The target is the ribosome hibernation promoting factor from Myxococcota.

Target sequence, possibly a single domain of the protein: MEIQHTAKDFELTDAIRGYAEEKFGKACSQLDGFSGIRLHLTYEQIGHSNHGDNQGCTAILFVPNSEPLKAEEATSDLYATIDAAAKDIERQVRRYREKHIERQQRGG

Starting antibody Fv, with the heavy and light chains each numbered sequentially: VH: EVQLVESGGGLVQPGGSLRLSCAASGFTSNRNRMHWVRQAPGKGLEWVASIYLSNGNTYYADSVKGRFTISADTSKNTAYLQMNSLRAEDTAVYYCAREGDVKDDALKTYWGQGTLVTVSS VL: DIQMTQSPSSLSASVGDRVTITCRASQSIGWNLAWYQQKPGKAPKLLIYSADYLLSGVPSRFSGSRSGTDFTLTISSLQPEDFATYYCQQVYNSRYWTFGQGTKVEIK

Here is the predicted structure of the unmutated complex.
């Protein structure tokens, strides 16, 4: 799965990038073997303050034969935000995967 | 129902000034970037300037640095391009374009209809 | 700065022909590329984003593809309404956009 990272008006560290790739890789593991799977991650600091839920992450996951799967989360800590977004994506991947299995079982 | 409407174009003499406006509707947040893009008659699309609406950070093409200023009044859902020291080569249709809201349409771009600026003696 | 080199600058083709337009990015941009159609006197119209994702309402004869830093727009069977100028656009950098020079498609 190819993952693209975009950080709005700040630099993304290698540590955050690696953490996100690990968490989203696991979240999307039910799609292993599918072709055309891509994930676009956008990170932002919301507003000018460093307090409140100002660390945002938006995930857009492109999957075959469906609209992209989308998650948006914001917390006070970017690592926690990545965790939350990955869990949301994992839940949506399970639902997408269930629909794919149903289509194959009905295939004839 | 996202909509962008440009206004303020017209005829101006070299060395003059003009202010363009871009009125936006249908956006639910300011977590997106607004851009000005111009197109000289018979020419391609040229990016001019951008502003990230939530923090006000601006960027400019080299061809307009020092002469043009992009700004926004988020309370009016309006962005502006102040164009000073205009030159004949600034003659173009000026489009405003805006990224979709991060949650819904972050990878999409919305465009206005354009407003014509003619710089001529 | 990221430069986009688009080719050809113009082409003539007949209704029903397969048309191919290419863009090359000066550096890796992943899938952060859009294709536009522009007719005289009109604003650019988004056809494809994320290199190969067709916008709803755009005819299926349009398709996009990526190989490394090379991107292709294909019209599988040219129609009279496809007479227009086409542009690629990089959206990888969060601060600025870069457009290809444009390709004018003329119907024979």
């Amino acid at each position: 799965m190819e993952i693209q990272h975009t950080a709005k008006d700040f630099e993304l560290t290698d540590a955050i990038r690696g953490y996100a790739e690990e968490k989203f890789g696991k979240a999307c593991s039910q799609l292993d073997g599918f072709s055309g799977i891509r994930l676009h991650l956008t990170y932002e600091q919301i507003g000018h303050s460093n307090h409140g839920d100002n660390q945002g992450c938006t995930a857009i996951l492109f999957v075959p034969n469906s609209e992209p799967l989308k998650a948006e989360e914001a917390t006070s800590d970017l690592y926690a935000t990545i965790d939350a977004a990955a869990k949301d994506i994992e839940r949506q991947v399970r639902r997408y995967r269930e629909k794919h299995i149903e289509r194959q079982q009905r295939g004839g | 129902e996202v909509q962008l409407v440009e206004s303020g174009g017209g005829l101006v003499q070299p060395g003059g000034s003009l202010r363009l406006s871009c009125a936006a509707s249908g956006f639910t947040s300011n977590r997106n970037r607004m851009h000005w893009v111009r197109q000289a008659p018979g020419k391609g699309l040229e990016w001019v300037a951008s502003i990230y609406l939530s923090n006000g950070n601006t960027y400019y093409a080299d061809s307009v640095k020092g002469r043009f200023t992009i700004s926004a009044d988020t309370s009016k859902n309006t962005a502006y391009l102040q164009m000073n020291s205009l030159r004949a080569e600034d003659t173009a249709v000026y489009y405003c374009a805006r990224e979709g809201d991060v949650k819904d349409d972050a990878l999409k771009t919305y465009w206005g209809q354009g407003t014509l600026v003619t710089v001529s003696s | 700065d990221i430069q986009m080199t688009q080719s050809p600058s113009s082409l003539s083709a007949s209704v029903g022909d397969r048309v191919t337009i290419t863009c090359r990015a000066s550096q890796s941009i992943g899938w952060n590329l859009a294709w536009y159609q522009q007719k005289p006197g009109k604003a650019p119209k988004l056809l494809i984003y994320s290199a190969d994702y067709l916008l709803s309402g755009v005819p299926s004869r349009f398709s996009g593809s990526r190989s490394g830093t090379d991107f292709t727009l294909t019209i599988s069977s040219l129609q009279p309404e496809d007479f227009a100028t086409y542009y690629c656009q990089q959206v990888y950098n969060s601060r600025y956009w870069t457009f290809g020079q444009g390709t004018k498609v003329e119907i024979k």

All structures here, and all gains, losses and ties, are computed estimates rather than measurements.

The first variant has methionine in place of light Tyr53, in CDR-L2, and it ranks higher than the starting design. The starting design cannot be placed reliably on the target, so the tyrosine has no contacts to compare. Met53 rests against target His40 and Phe62, both in strands, and a flexible, nonpolar side chain plausibly fits well against their rings. This variant becomes the parent, the design on which further substitutions are made.

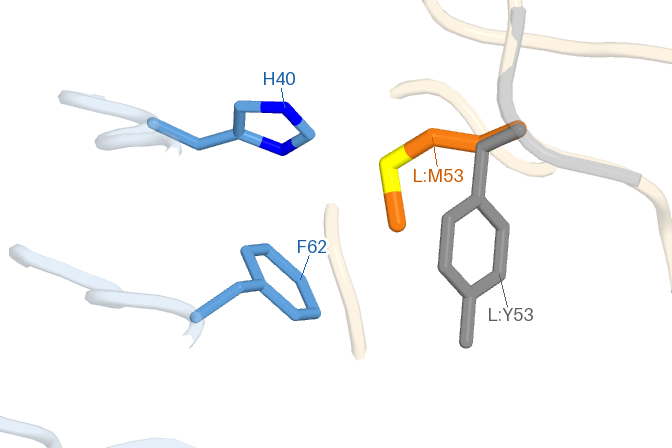
Methionine in place of light Tyr53 near target His40 and Phe62, with the old side chain gray, the new one orange and the target's residues blue. The close-ups each come from a single predicted structure, whose polar contacts are dashed; some don't hold up in repeat predictions, and the text doesn't count them.

With arginine in place of heavy Ser54 and tryptophan in place of heavy Asn55, both in CDR-H2, predicted binding is much weaker. In the parent, Ser54 makes a backbone hydrogen bond to target His48, and Asn55 hydrogen-bonds to target Asp9. The variant has no dependable pose. Two large side chains may crowd these target loops, though their effects cannot be separated.

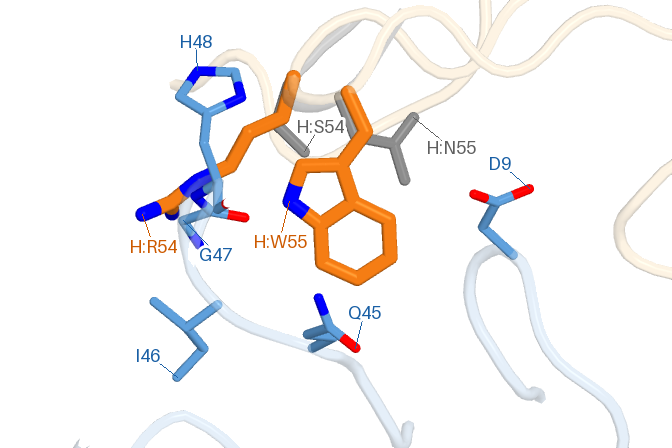
Arginine at heavy 54 and tryptophan at heavy 55, shown with target Asp9 and the stretch from Gln45 to His48.

Phenylalanine in place of heavy Arg31, in CDR-H1, together with threonine in place of light Ser50, in CDR-L2, ranks far lower. The parent has a salt bridge from Arg31 to target Glu44 and a hydrogen bond from Ser50 to target Gln4, while the variant's position on the target is uncertain. Phenylalanine brings a rigid ring and no charge, and threonine keeps a hydroxyl but adds a methyl branch. Either or both could be responsible.

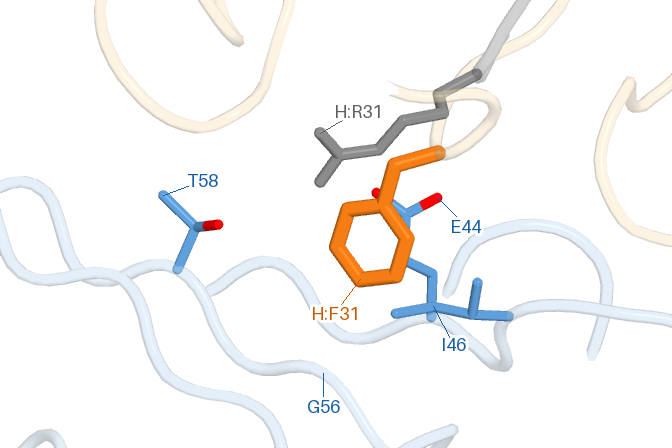
Phenylalanine in place of heavy Arg31, with target Glu44, Ile46, Gly56 and Thr58.

When tyrosine stands in place of heavy Arg33, in CDR-H1, the modelled interaction gets weaker. Arg33 forms a salt bridge with target Asp9, and with tyrosine the complex no longer has a well-defined arrangement. A tyrosine can donate a hydrogen bond but cannot balance a carboxylate's charge, so a positive residue probably matters here.

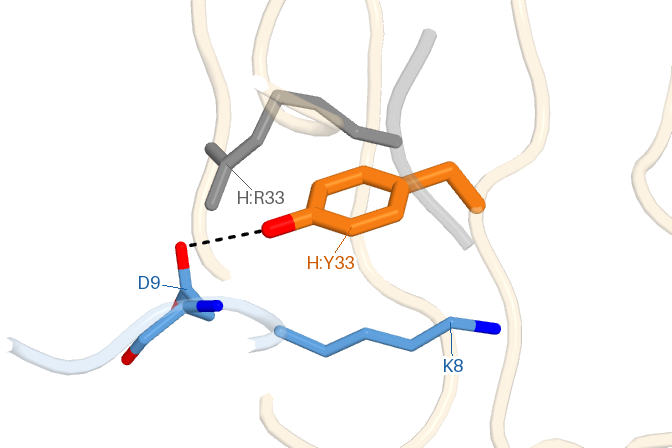
Tyrosine in place of heavy Arg33, beside target Lys8 and Asp9.

Leucine in place of light Val91, in CDR-L3, is inferior by the score. Neither side chain touches the target consistently, but contacts shift elsewhere. Heavy Leu107 moves from target Gln4 to His40, heavy Asp105 loses its hydrogen bond to that histidine, and heavy Tyr52 loses contact with target Asp9. Any effect is presumably indirect, perhaps through the seating of neighboring loops.

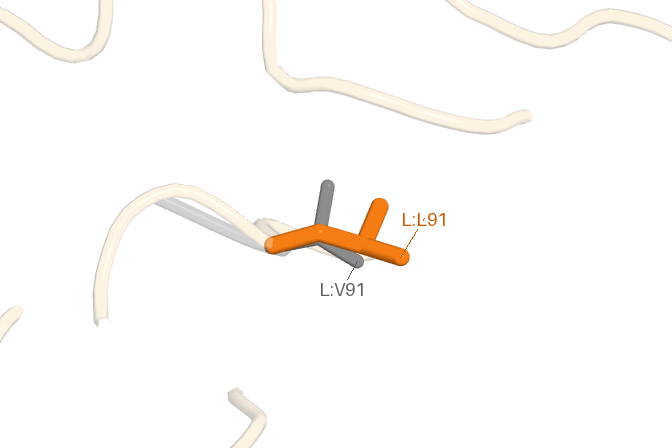
Leucine in place of light Val91, with no target residue near enough to draw.

A variant with valine in place of light Ser94, also in CDR-L3, is predicted to bind more weakly. Serine hydrogen-bonds to the backbone of target Phe10. Valine lies against target Ala7, Asp9 and Phe10, and heavy Arg31 gains close contact with target Glu44, but the hydrogen bond is gone. This suggests that the exposed backbone here is better served by a polar partner than by extra nonpolar contact.

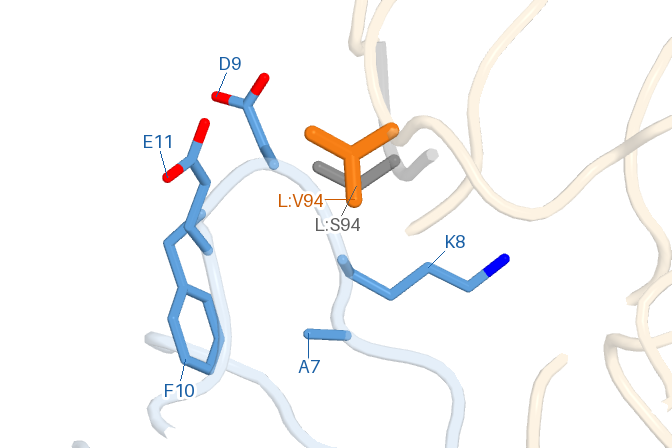
Valine in place of light Ser94, alongside target residues Ala7 to Glu11.

Phenylalanine in place of heavy Asn55, with no other substitution, makes predicted binding much weaker. The parent's hydrogen bond to target Asp9 is something a phenyl ring cannot supply, and the variant cannot be positioned with confidence. An aromatic residue at 55 is thus enough to do damage without any change at 54, probably through its bulk, its lack of a polar group, or both.

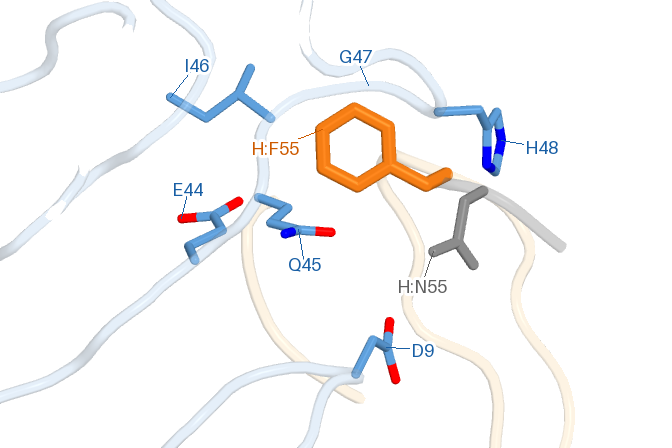
Phenylalanine in place of heavy Asn55, with target Asp9 and residues Glu44 to His48.

Arginine in place of heavy Tyr52, in CDR-H2, ranks far below the parent. The tyrosine lies against target Lys8 and Asp9, whereas the arginine variant finds no reliable pose. Although arginine might seem a good match for the aspartate, it gives up the broad ring surface and could bring a positive charge close to the lysine.

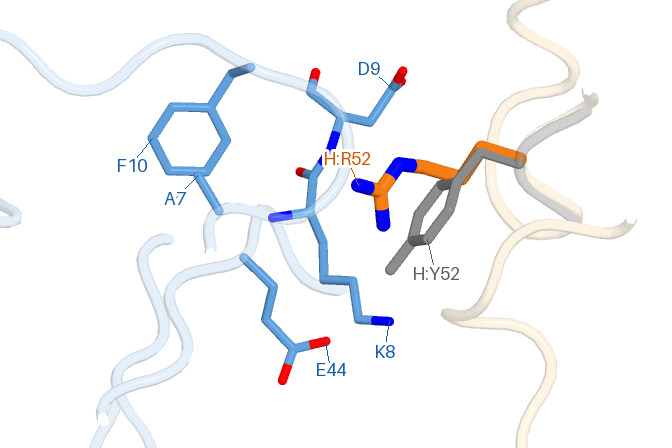
Arginine in place of heavy Tyr52, with target residues Ala7 to Phe10 and Glu44.

With aspartate in place of light Asn32, in CDR-L1, and asparagine in place of light Asp52, in CDR-L2, the modelled interaction gets stronger. Asn32 touches and hydrogen-bonds to target Gln4, while Asp32 hydrogen-bonds to both Gln4 and target His40. At 52, a salt bridge with target Arg38 becomes a neutral hydrogen bond. Elsewhere, heavy Arg31 gains contact with target Glu44, Ile46 and Glu72, while heavy Tyr52, Ser54 and Val102 lose contacts with target Asp9, His48 and Thr42, respectively. The carboxylate's link to His40 is a plausible benefit, but neither substitution is tested alone. Both are carried into the new parent.

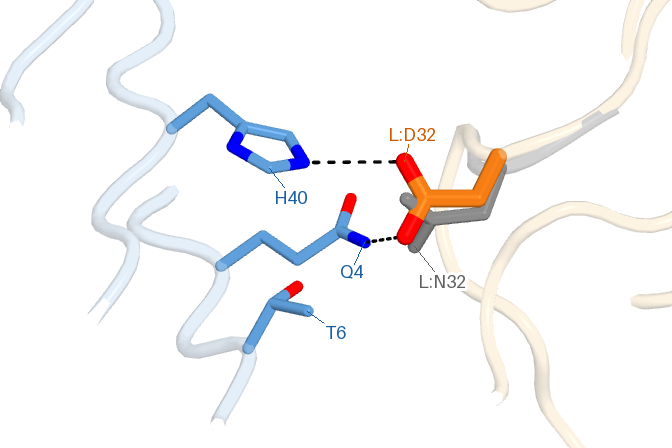
Aspartate in place of light Asn32, with target Gln4, Thr6 and His40.

Glutamate in place of heavy Val102, in CDR-H3, combined with lysine in place of light Trp31, in CDR-L1, is far inferior by the score. Val102 sits against target Thr58 and Ile60. Trp31 covers target Glu2 and Arg38, hydrogen-bonds to Glu2, and makes a backbone hydrogen bond to target Gln4. The variant's pose is unresolved. Burying a charge against isoleucine and removing a large ring could each be costly.

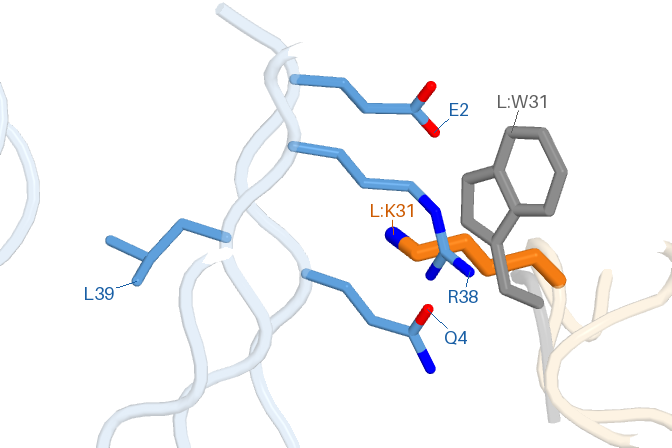
Lysine in place of light Trp31, with target Glu2, Gln4, Arg38 and Leu39.

Leucine in place of light Val91, now made on the current parent, leaves the ranking about the same. Once again, neither residue has a lasting contact with the target. The earlier penalty seems to depend on the surrounding design, and the contacts do not explain the difference. The parent keeps valine.

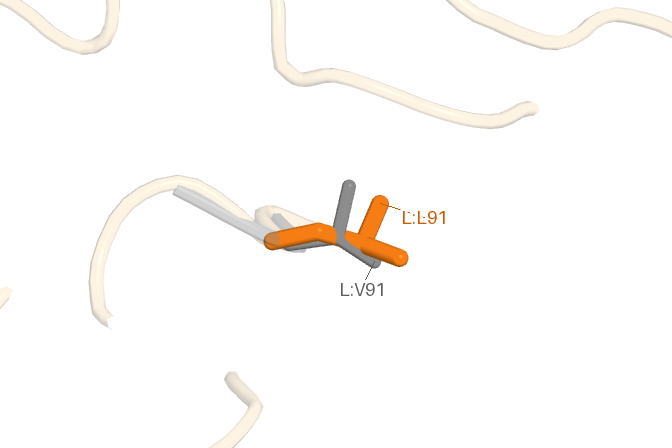
Leucine in place of light Val91 on the current parent, with no target residue within drawing range.

The variant with asparagine in place of heavy Tyr52 and valine in place of light Trp31 is predicted to bind far more weakly. In this parent, Tyr52 lies along target Lys8 and hydrogen-bonds to target Glu44, while Trp31 meets target Glu2, Gln4 and Arg38. With both rings replaced by smaller side chains, no trustworthy pose emerges. Lost aromatic surface is a likely cause, though its share at each position is unknown.

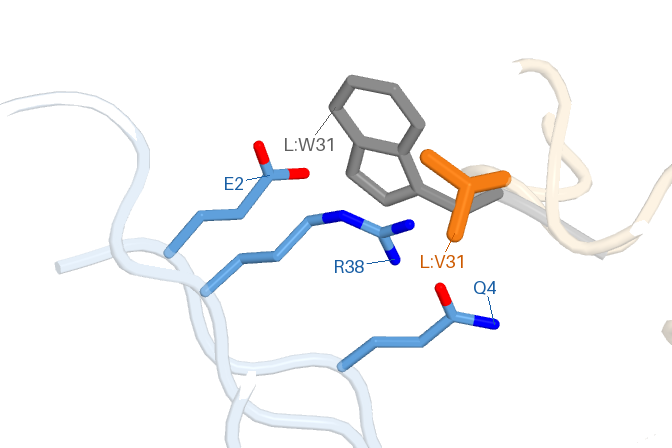
Valine in place of light Trp31, with target Glu2, Gln4 and Arg38.

Leucine in place of light Gly30, in CDR-L1, ranks lower. Glycine only grazes target Gln4, and leucine makes fuller contact with it. Heavy Asp104 also gains a backbone hydrogen bond to target Lys70. However, heavy Tyr59 loses its hydrogen bond to target Asp9, and heavy Arg31 and Ala106 lose contact with target Glu72 and Ile60, respectively. The added bulk may tilt the antibody, so that filling one gap opens others.

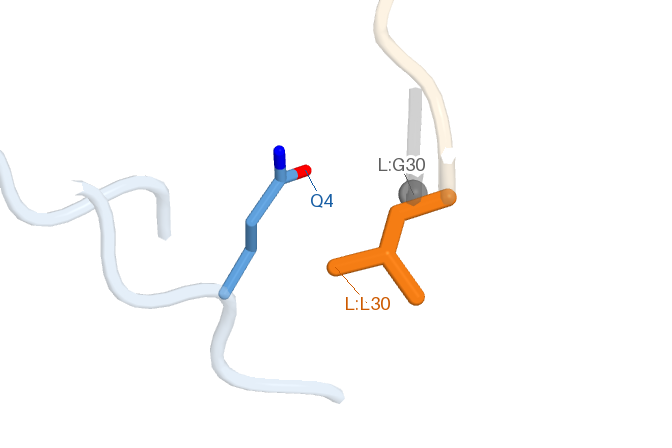
Leucine in place of light Gly30, next to target Gln4.

Predicted binding is much weaker with methionine in place of heavy Asn55 and isoleucine in place of heavy Leu107, in CDR-H3. Asn55 makes a backbone hydrogen bond to target His48 in this parent, whereas Met55 simply leans on target Gly47 and His48. Leu107 nestles against target His40, Ile60 and Phe62, but Ile107 only brushes the histidine.

Heavy Val102 gains contact with target Thr42, and heavy Asp105 gains a salt bridge with target Lys70. Against that, heavy Asn57 loses its hydrogen bond to target Asp9, and heavy Arg31 and Ala106 again part from target Glu72 and Ile60. Isoleucine branches nearer the backbone than leucine and may fit the patch poorly, but the methionine could contribute as well.

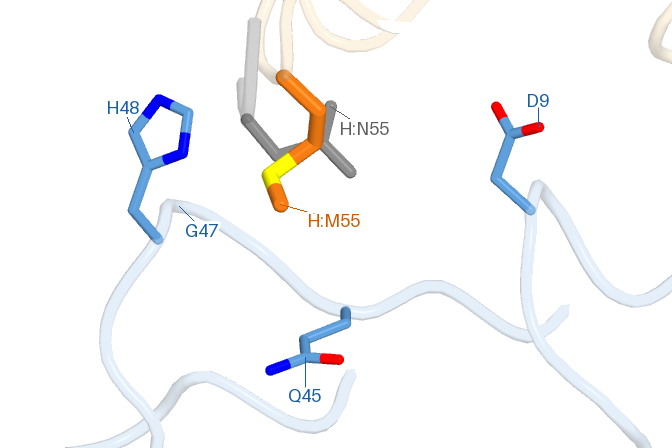
Methionine in place of heavy Asn55, with target Asp9, Gln45, Gly47 and His48.

Leucine in place of heavy Arg31 leaves predicted binding essentially unchanged. Arginine touches target Glu44, Ile46 and Glu72, forms salt bridges with both glutamates, and hydrogen-bonds to target Thr58. Leucine keeps the contact with Glu44 and Ile46 and adds a backbone hydrogen bond to target Lys8. Heavy Tyr52 trades its hydrogen bond to Glu44 for contact with target Asp9, heavy Val102 gains target Thr42 and Glu44, and heavy Asn55 and Ala106 lose their links to target His48 and Ile60. The salt bridges appear replaceable, perhaps because new contacts offset them. Arginine stays in the parent.

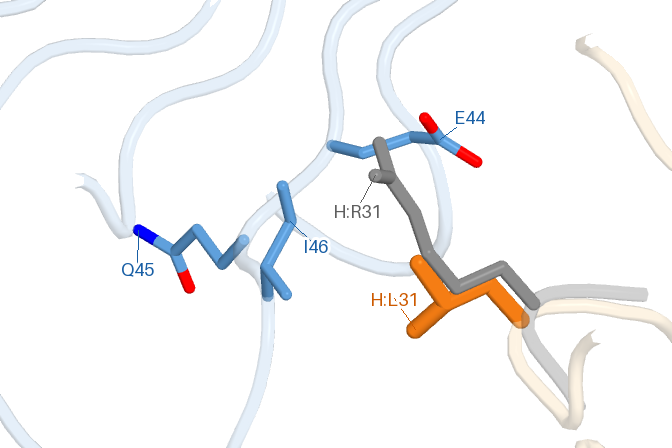
Leucine in place of heavy Arg31, with target Glu44, Gln45 and Ile46.

With aspartate in place of light Ser94, the design is predicted to bind more tightly. In this parent, serine hydrogen-bonds to the backbone of target Ala7 and touches target Lys8. Aspartate contacts both residues and hydrogen-bonds to the backbone of target Asp9. A carboxylate is a good acceptor for a backbone amide, which may outweigh repulsion from the nearby Asp9 side chain. Unlike valine, it keeps a polar link to this segment, and the substitution is retained.

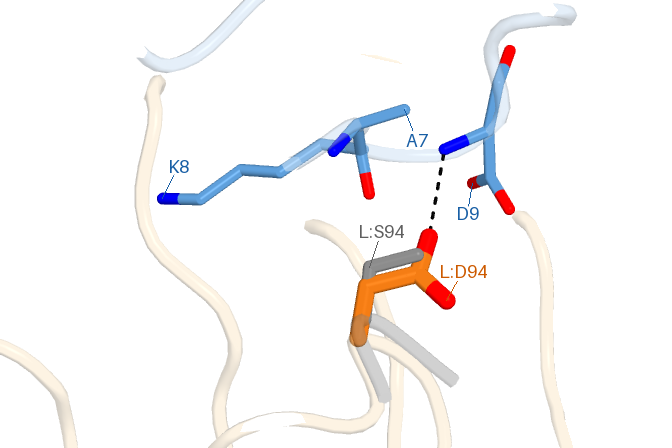
Aspartate in place of light Ser94, with target Ala7, Lys8 and Asp9.

This last variant is the best overall. It carries light Asp32, Asn52, Met53 and Asp94 with an unchanged heavy chain, and it ranks far higher than the start, although its predicted interface is only moderately confident.

Final sequences: VH: EVQLVESGGGLVQPGGSLRLSCAASGFTSNRNRMHWVRQAPGKGLEWVASIYLSNGNTYYADSVKGRFTISADTSKNTAYLQMNSLRAEDTAVYYCAREGDVKDDALKTYWGQGTLVTVSS VL: DIQMTQSPSSLSASVGDRVTITCRASQSIGWDLAWYQQKPGKAPKLLIYSANMLLSGVPSRFSGSRSGTDFTLTISSLQPEDFATYYCQQVYNDRYWTFGQGTKVEIK

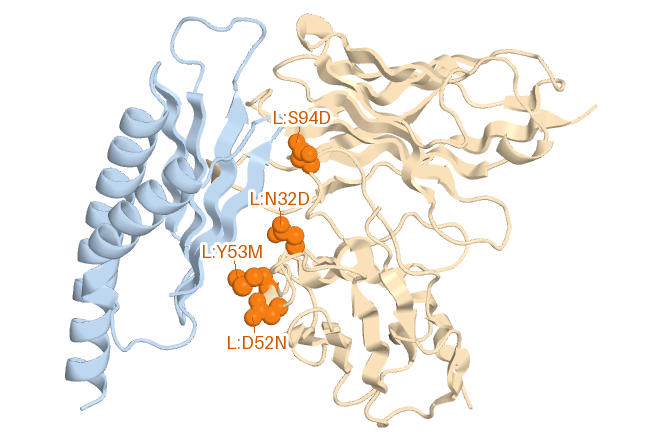
The whole final complex, with the target pale blue, the binder pale orange and the side chains that differ from the start as orange spheres.

Against this target, the predictions favor polar and charged partners around target Lys8 and Asp9. Heavy Arg33 pairs with the aspartate, heavy Asn55, Asn57 and Tyr59 hydrogen-bond to it, and light Asp94 reaches its backbone. The lysine pairs with heavy Glu99 and lies against the ring of heavy Tyr52.

On the target's strands, the modelled interface favors nonpolar side chains: heavy Leu107 at His40, Ile60 and Phe62, light Met53 at Phe62, and heavy Val102 at Thr58. Light Asp32 hydrogen-bonds to target Gln4 and His40, light Ser50 and Asn52 bond to target Arg38, and light Trp31 and Arg66 meet target Glu2. Heavy 31 accepts either arginine or leucine.

The predictions argue against large nonpolar residues at heavy 55, tyrosine at heavy 33, arginine at heavy 52, valine at light 94 and leucine at light 30. Replacing light Trp31, heavy Val102 or heavy Leu107 also looks risky, though that evidence comes only from paired substitutions.